# Swapping residues in a minibinder for a fibrillar collagen NC1 domain

The target is a fibrillar collagen NC1 domain-containing protein from Osteoglossocephalai, possibly just one domain of it.

Target sequence: MYYIDPNQGSPVDAFLVSCDFTSGGRTCLPPLQPQVPMRPWLKYSEADTFNWISTMEEGFQFEYPESNVVQMKFLRLHSKIAAQNITYTCQFETRQGSRQREIKFLSNTRQQSYLATFHDCLSNEPLGSGPQESVFNFETEDLNLLPIRDLGLFGTSNLTERFTFTVGPVCFS

Starting minibinder: SSNKLLVLIAIRALRDKDGETYYRYTVIVRLNGRVAVSSGEAPTAEEASRAAARARRELRAELRQ

This is the structural model for those sequences.
Amino acid sequence: MYYIDPNQGSPVDAFLVSCDFTSGGRTCLPPLQPQVPMRPWLKYSEADTFNWISTMEEGFQFEYPESNVVQMKFLRLHSKIAAQNITYTCQFETRQGSRQREIKFLSNTRQQSYLATFHDCLSNEPLGSGPQESVFNFETEDLNLLPIRDLGLFGTSNLTERFTFTVGPVCFS
Amino acid sequence: SSNKLLVLIAIRALRDKDGETYYRYTVIVRLNGRVAVSSGEAPTAEEASRAAARARRELRAELRQ
Repeated sequence: MYYIDPNQGSPVDAFLVSCDFTSGGRTCLPPLQPQVPMRPWLKYSEADTFNWISTMEEGFQFEYPESNVVQMKFLRLHSKIAAQNITYTCQFETRQGSRQREIKFLSNTRQQSYLATFHDCLSNEPLGSGPQESVFNFETEDLNLLPIRDLGLFGTSNLTERFTFTVGPVCFS
Repeated sequence: SSNKLLVLIAIRALRDKDGETYYRYTVIVRLNGRVAVSSGEAPTAEEASRAAARARRELRAELRQ
């Protein structure tokens, strides 16, 4: 890991930086834990409202190393674009019909969220088939909007389906 | 009051009735307080990604006017 001094003259402000030089100078900062656990997240959720994954029992926090807060401030001053991927994956469960589910992505400022939809898993595979995925790619010139800080899942009754999310690094370029 | 570009691209792998995999993409662009959406389908992830990238460019151009 490499440290970047933010040019304020203090060594204690040095940061850990993960760089992707093959992508034209893009700098990527991974979350502390990129993998949300595979669980039936909606089984115990409150119906008919959005349930934030961070506030659920044994909830998941979209945290970045504390040094990354200062690194992100530096990168936002010197970059034009921020980008991040979030990948939804689920295990198959025998169900009839595909259903669209609603999800909210909480912005880095925590002052707004972005509503999107995904289809939950539909068992239409032979036994032993791989999981289904949905990839959400965010790209913005408003660099304060990333990284995503939380996921809000719309609750409904009788959802025992297991699924997860992979939180990709936030990249500045 | 954001005038700056925000793009969300969602790509999903789906199965048809014959068990064949196909991909659906959705592109959402917000710029200058306006939002535009485009979606489509493709037989491979690579083709879906390219179609989404093309749609992103077209929607951005429409909203920059």

All structures and binding outcomes here are computed predictions, not measurements.

## Step 1: V7Y

Relative to the starting design, V7Y is predicted to bind far worse. V7, in the binder's first strand, makes a backbone hydrogen bond with the target's E139. With tyrosine, the model cannot place the binder reliably, perhaps because the ring is too bulky for this site. V7 stays.

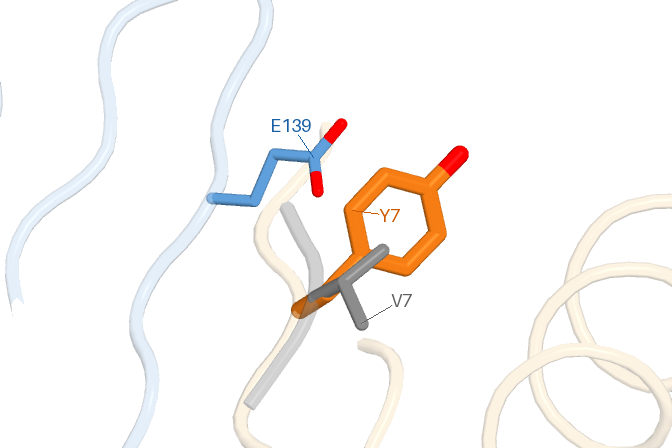
V7Y near the target's E139, with the old side chain in gray, the new one in orange and target residues in blue. Dashes in these pictures mark polar contacts in a single prediction; the discussion ignores those that don't recur across predictions.

## Step 2: R30E

With R30E, predicted binding suffers. From the binder's second strand, arginine brushes the target's Q112, Y114 and L145, while glutamate only grazes Y114. Shorter reach or reversed charge could be responsible. The starting design remains the incumbent, our best so far.

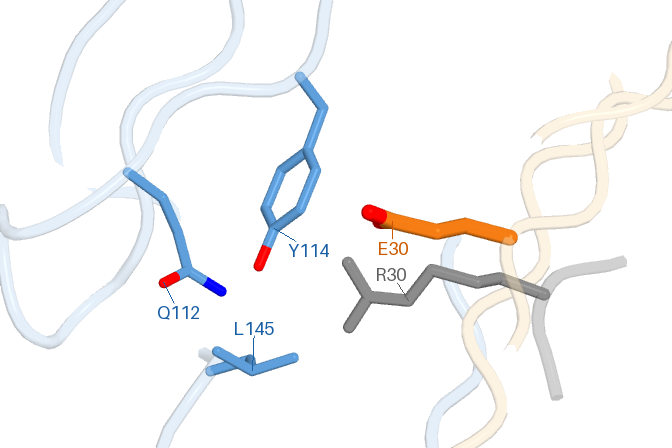
R30E with the target's Q112, Y114 and L145.

## Step 3: R56K

Our model estimates that R56K boosts binding greatly. Both residues form a salt bridge from the binder's helix to the target's E139, and the binder's R60 loses its bridge to E141. Lysine's smaller charged tip may fit better, but the contacts don't explain so large a gain. K56 joins the incumbent.

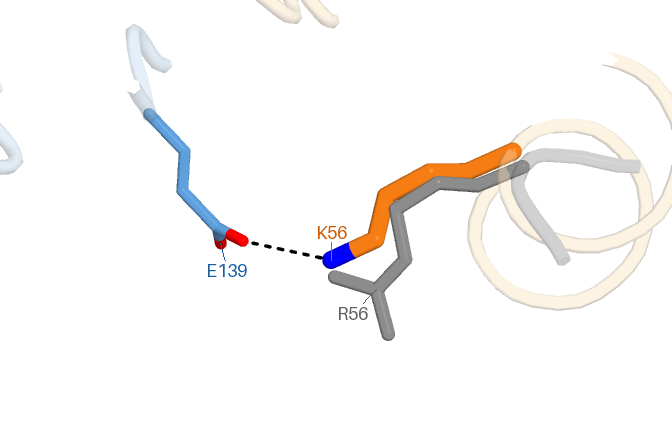
R56K beside the target's E139.

## Step 4: I9T, A10I and I11V

Placed in the incumbent, I9T, A10I and I11V shift predicted binding favorably. Binder positions 9 and 11 keep their backbone hydrogen bonds to the target's N137 and V135, and position 10 still rests against F136.

Isoleucine offers that ring more greasy surface than alanine, and its branched shape suits a strand. Either could help, though no single swap can take the credit. All three carry forward.

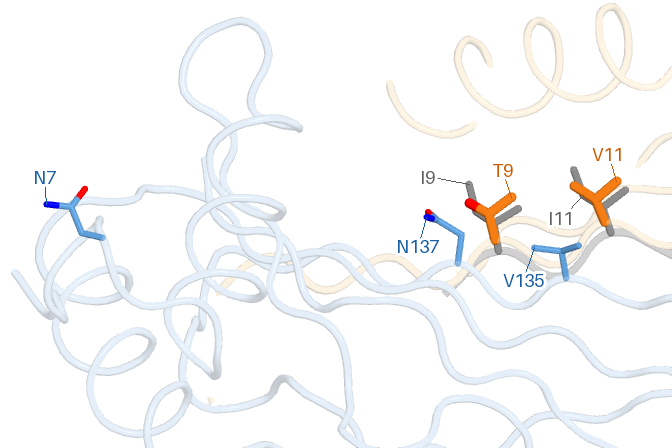
I11V and I9T with the target's N7, V135 and N137.

## Step 5: K4Y

Compared with the incumbent, K4Y is expected to bind far worse. In the binder's opening loop, lysine lies against the target's E141 and D142, and so does tyrosine. The likely difference is that a neutral ring cannot complement their negative charge. K4 stays.

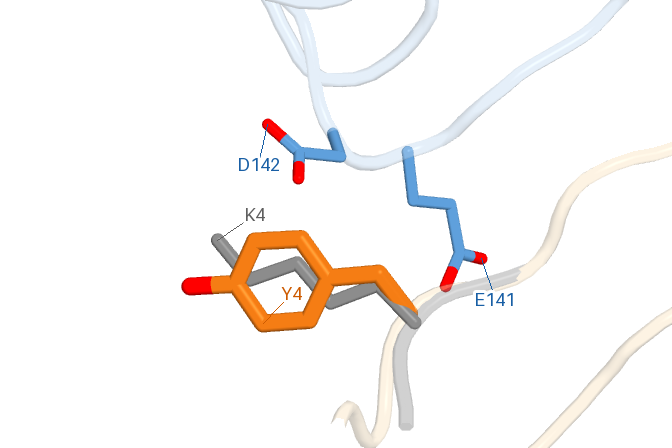
K4Y beside the target's E141 and D142.

## Step 6: K4Y, T44S and L63V

With K4Y, T44S and L63V together, predicted binding suffers badly. Y4 now lies against the target's D142 but not E141. Binder positions 44, in a loop, and 63, in the helix, have no lasting target contact before or after. K4Y alone was costly enough to account for this, and the set is dropped.

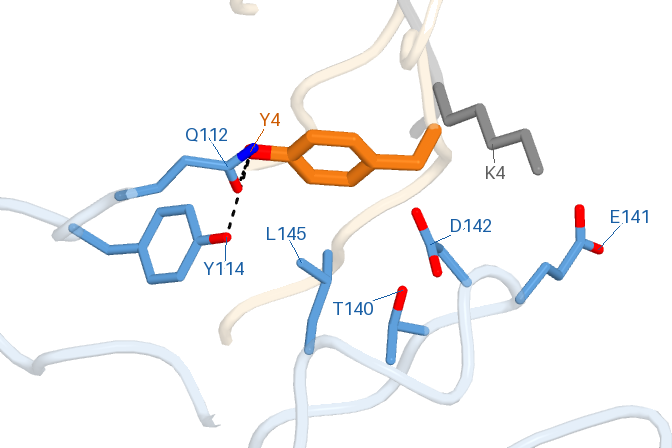
K4Y with the target's Y114, T140, E141 and D142 among the residues drawn.

## Step 7: K4Y, R15K and L59N

The model estimates that K4Y, R15K and L59N sharply diminish binding. Y4 again loses the target's E141, and the binder shifts position. On the first strand, R15's hydrogen bond to the backbone of the target's S129 gives way to lysine resting on G128.

Helix position 59 stays off the interface, though a polar asparagine could disturb the fold. K4Y remains the simplest suspect, and the incumbent stands.

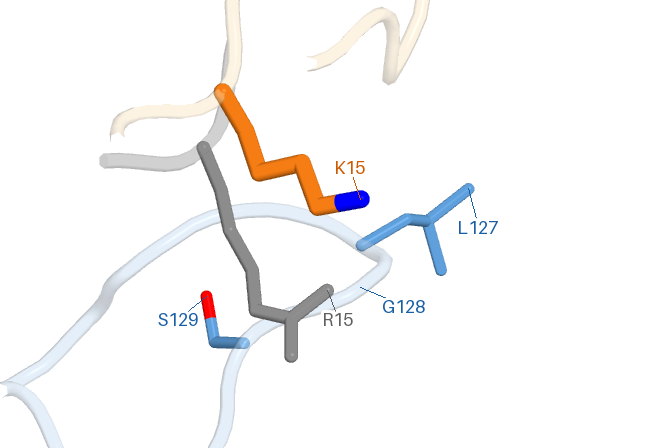
R15K with the target's L127, G128 and S129.

## Step 8: R60Q

Introducing R60Q leaves predicted binding about where it was. Since step 3, this helix arginine has only skimmed the target's E141, and glutamine makes no persistent contact. There was apparently little to lose. The incumbent keeps R60.

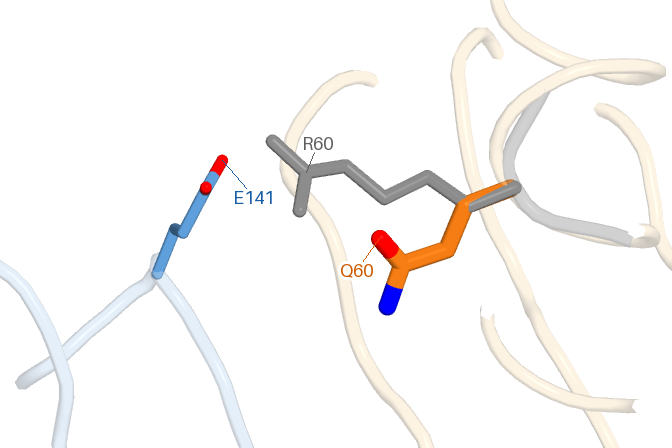
R60Q near the target's E141.

## Step 9: S1M

Next to the incumbent, S1M is predicted to bind about the same. The binder's first residue loses a backbone hydrogen bond to the target's D142, while the binder's R24 gains a hydrogen bond and packing with H119. These changes may cancel, or both may matter little. S1 stays.

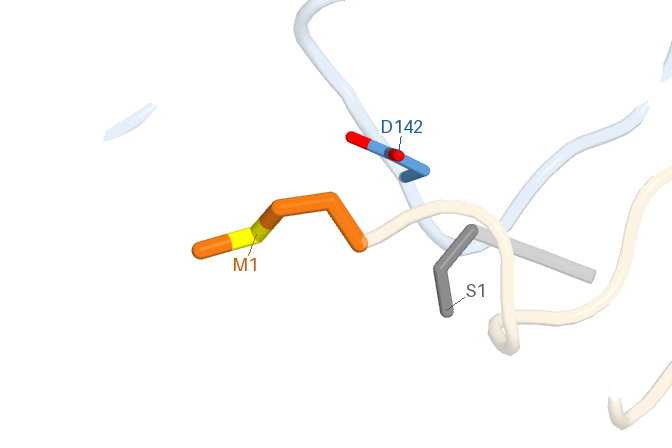
S1M near the target's D142.

## Step 10: V11I

With V11I, predicted binding is essentially unaffected. The pose moves, but the backbone hydrogen bond to the target's V135 survives. This swap undoes part of step 4, suggesting that the earlier gain came from I9T, A10I or both. V11 is retained.

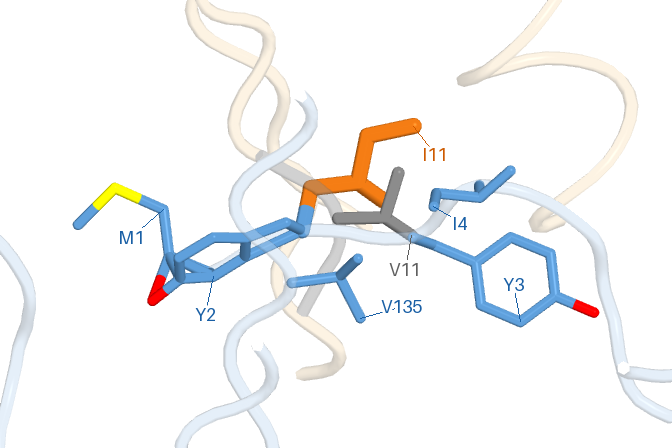
V11I with the target's M1, Y2, Y3, I4 and V135.

## Step 11: K4I

Our model estimates that K4I diminishes binding greatly. Isoleucine keeps contact with the target's D142 but loses E141. Like tyrosine, it brings an uncharged, greasy surface to an acidic patch, which is probably a poor match. It is not kept.

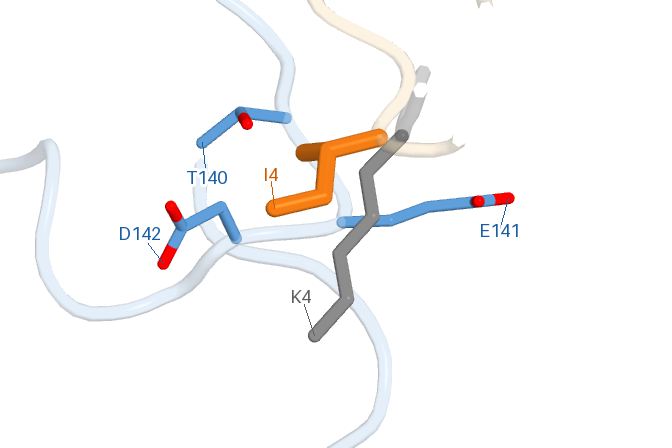
K4I with the target's T140, E141 and D142.

## Step 12: K4N

Placed in the incumbent, K4N shifts predicted binding unfavorably. Short, polar asparagine misses the target's E141 and only brushes D142. The penalty is milder than for tyrosine or isoleucine, suggesting that polarity helps but cannot replace lysine's charge and reach. K4 stays.

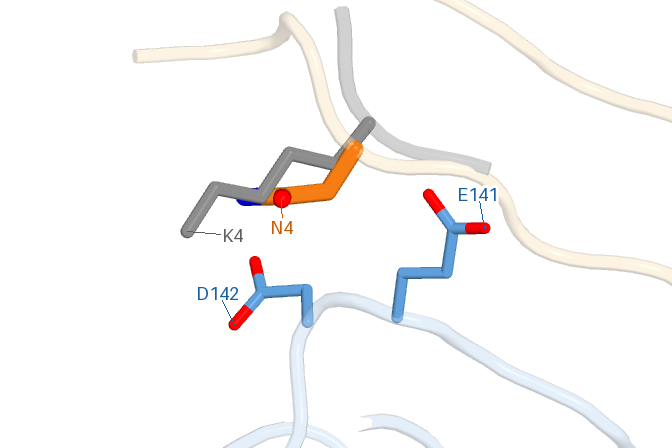
K4N near the target's E141 and D142.

## Step 13: R12L, R30Q and R60H

Relative to the incumbent, the combination of R12L, R30Q and R60H is predicted to bind worse. On the first strand, R12 hydrogen-bonds to the target's H119 and leans on S134. Leucine touches both but cannot make that bond.

The binder's Q30 and H60 lose their faint contacts, with the target's Q112 and L145 and with E141 respectively. Position 30 was sensitive in step 2, but the blame cannot be assigned here. None is kept.

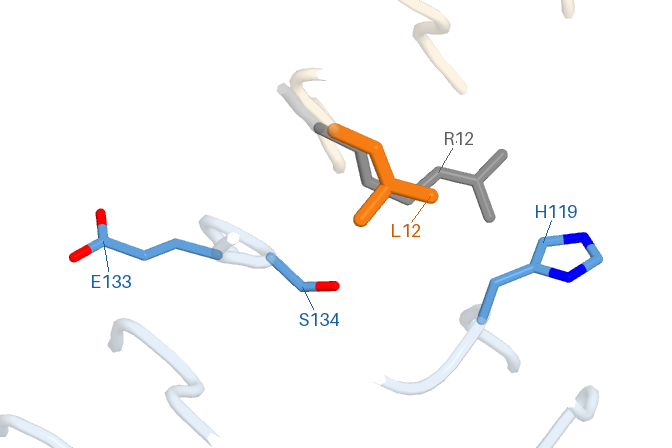
R12L with the target's H119, E133 and S134.

## Step 14: R60E

With R60E, predicted binding is largely unaffected. A light contact with the target's E141 becomes a close approach of like charges, which would normally be unwelcome. As in step 8, this position seems to contribute little. The incumbent is unchanged.

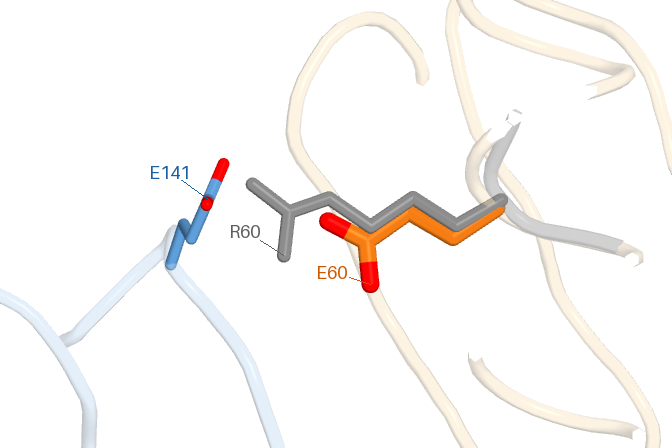
R60E near the target's E141.

## Step 15: L8A

The model estimates that L8A sharply diminishes binding. From the first strand, leucine nestles against the target's F136 and F138. Alanine reaches only F138, and the pose shifts. Leucine's bulk probably anchors the strand on this aromatic patch, and L8 stays.

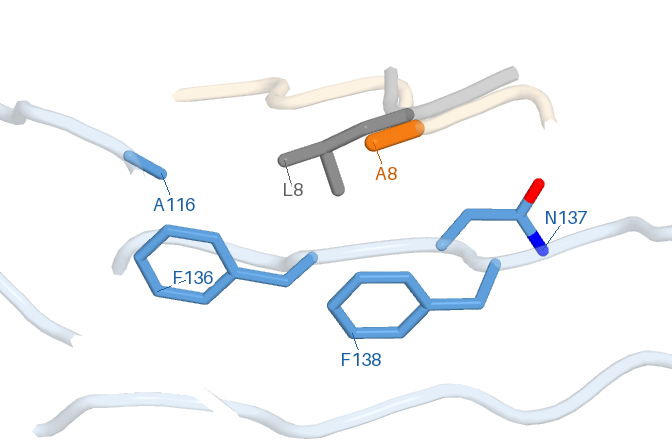
L8A with the target's A116, F136, N137 and F138.

## Step 16: L5H, L6W and T9S

Adding L5H, L6W and T9S shifts predicted binding very unfavorably. At loop position 5, the bond to the target's T140 persists, but backbone pairing with E141 gives way to a different hydrogen bond. W6 lies against the target's Y114 and T140 as leucine did, and S9 keeps the backbone bond to N137.

Elsewhere, the binder's K4 loses the target's D142, while K56 gains packing against E139. Bulkier rings may distort this end of the pairing, but the swaps cannot be separated. All are dropped.

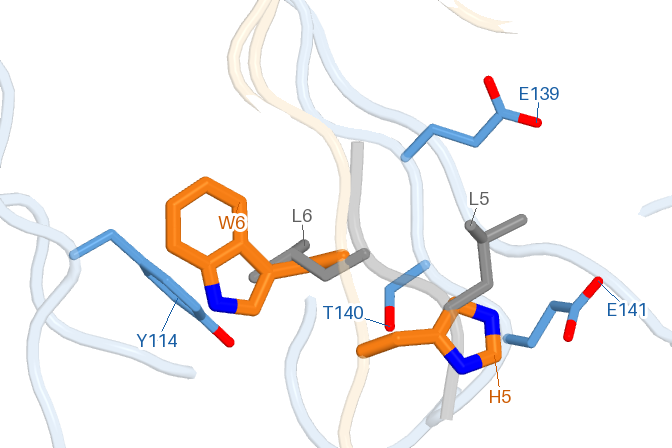
L6W and L5H with the target's Y114, E139, T140 and E141.

## Step 17: R12A

Compared with the incumbent, R12A is predicted to bind better. Arginine's hydrogen bond to the target's H119 disappears, and alanine just grazes H119, E133 and S134. The contacts alone don't explain the gain, though a small side chain may let the strand settle more easily. That bond now looks dispensable, and A12 joins the incumbent.

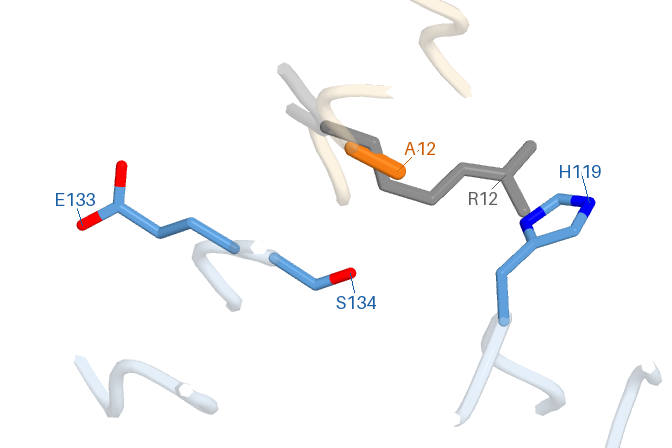
R12A with the target's H119, E133 and S134.

## Step 18: R15K

With R15K alone, predicted binding is about unchanged. Arginine now only skims the target's S129, while lysine brushes T94, R95, Q96 and S129. Such light contacts seem to count for little, which also points away from R15K as the trouble in step 7. R15 stays.

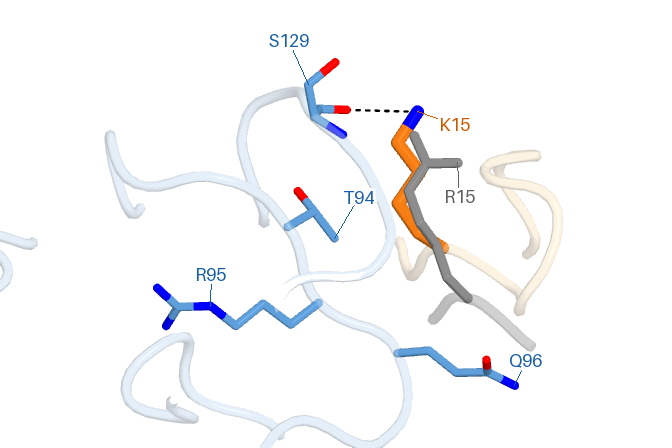
R15K with the target's T94, R95, Q96 and S129.

## Step 19: V11E

Our model estimates that V11E diminishes binding. The backbone hydrogen bond to the target's V135 remains, but the binder moves. Valine and isoleucine both served here, so charged glutamate may be a poorer fit for the strand or its nonpolar neighbor. V11 stays.

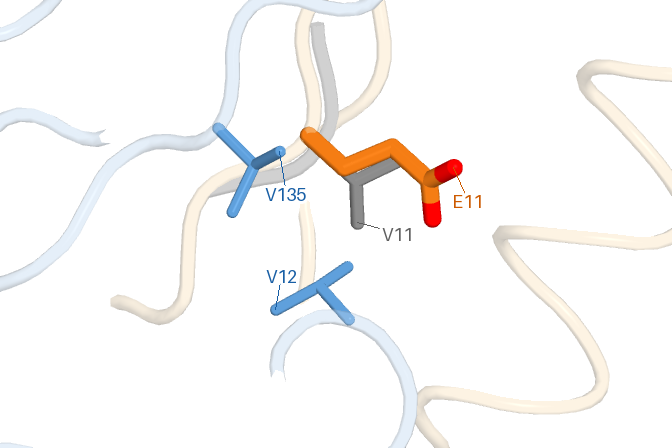
V11E with the target's V12 and V135, the old binder laid onto the new pose.

## What this target wants

The best design is the incumbent from step 17, carrying I9T, A10I, I11V, R12A and R56K. It is predicted to bind far better than the start, with a confidently modelled interface.

Final sequence: SSNKLLVLTIVAALRDKDGETYYRYTVIVRLNGRVAVSSGEAPTAEEASRAAARAKRELRAELRQ

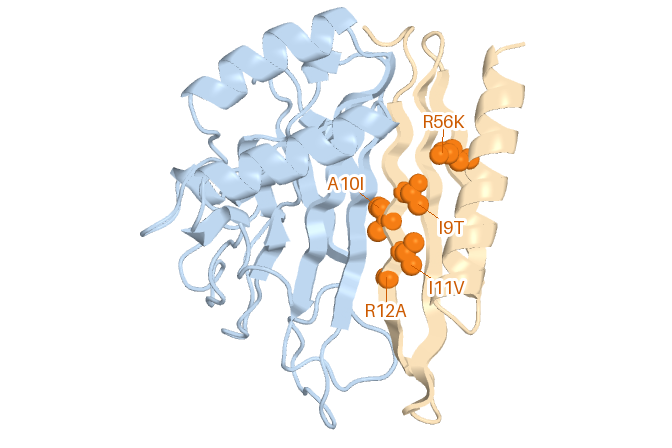
The final complex, with the target in pale blue, the binder in pale orange and side chains that differ from the start as orange spheres.

The predictions favor a binder that pairs along the target's strand, with positions 5, 7, 9, 11 and 13 making backbone hydrogen bonds to the target's E141, E139, N137, V135 and E133. Greasy side chains lie between them: binder L6 on the target's Y114, L8 on F136 and F138, and I10 on F136. Valine suits binder position 7, valine or isoleucine suits 11, and alanine beats arginine at 12.

For the target's acidic residues, the predictions favor lysine at binder position 4, beside E141 and D142, and at 56, bridging to E139. In the final model, the binder's R64 also bridges to E141, and L14 and R24 rest on H119, though none was swapped. Binder positions 1, 15 and 60 tolerate the single swaps tried.

The predictions argue against an uncharged residue at binder position 4, tyrosine at 7, alanine at 8, glutamate at 11 or 30, and the combination of L5H, L6W and T9S.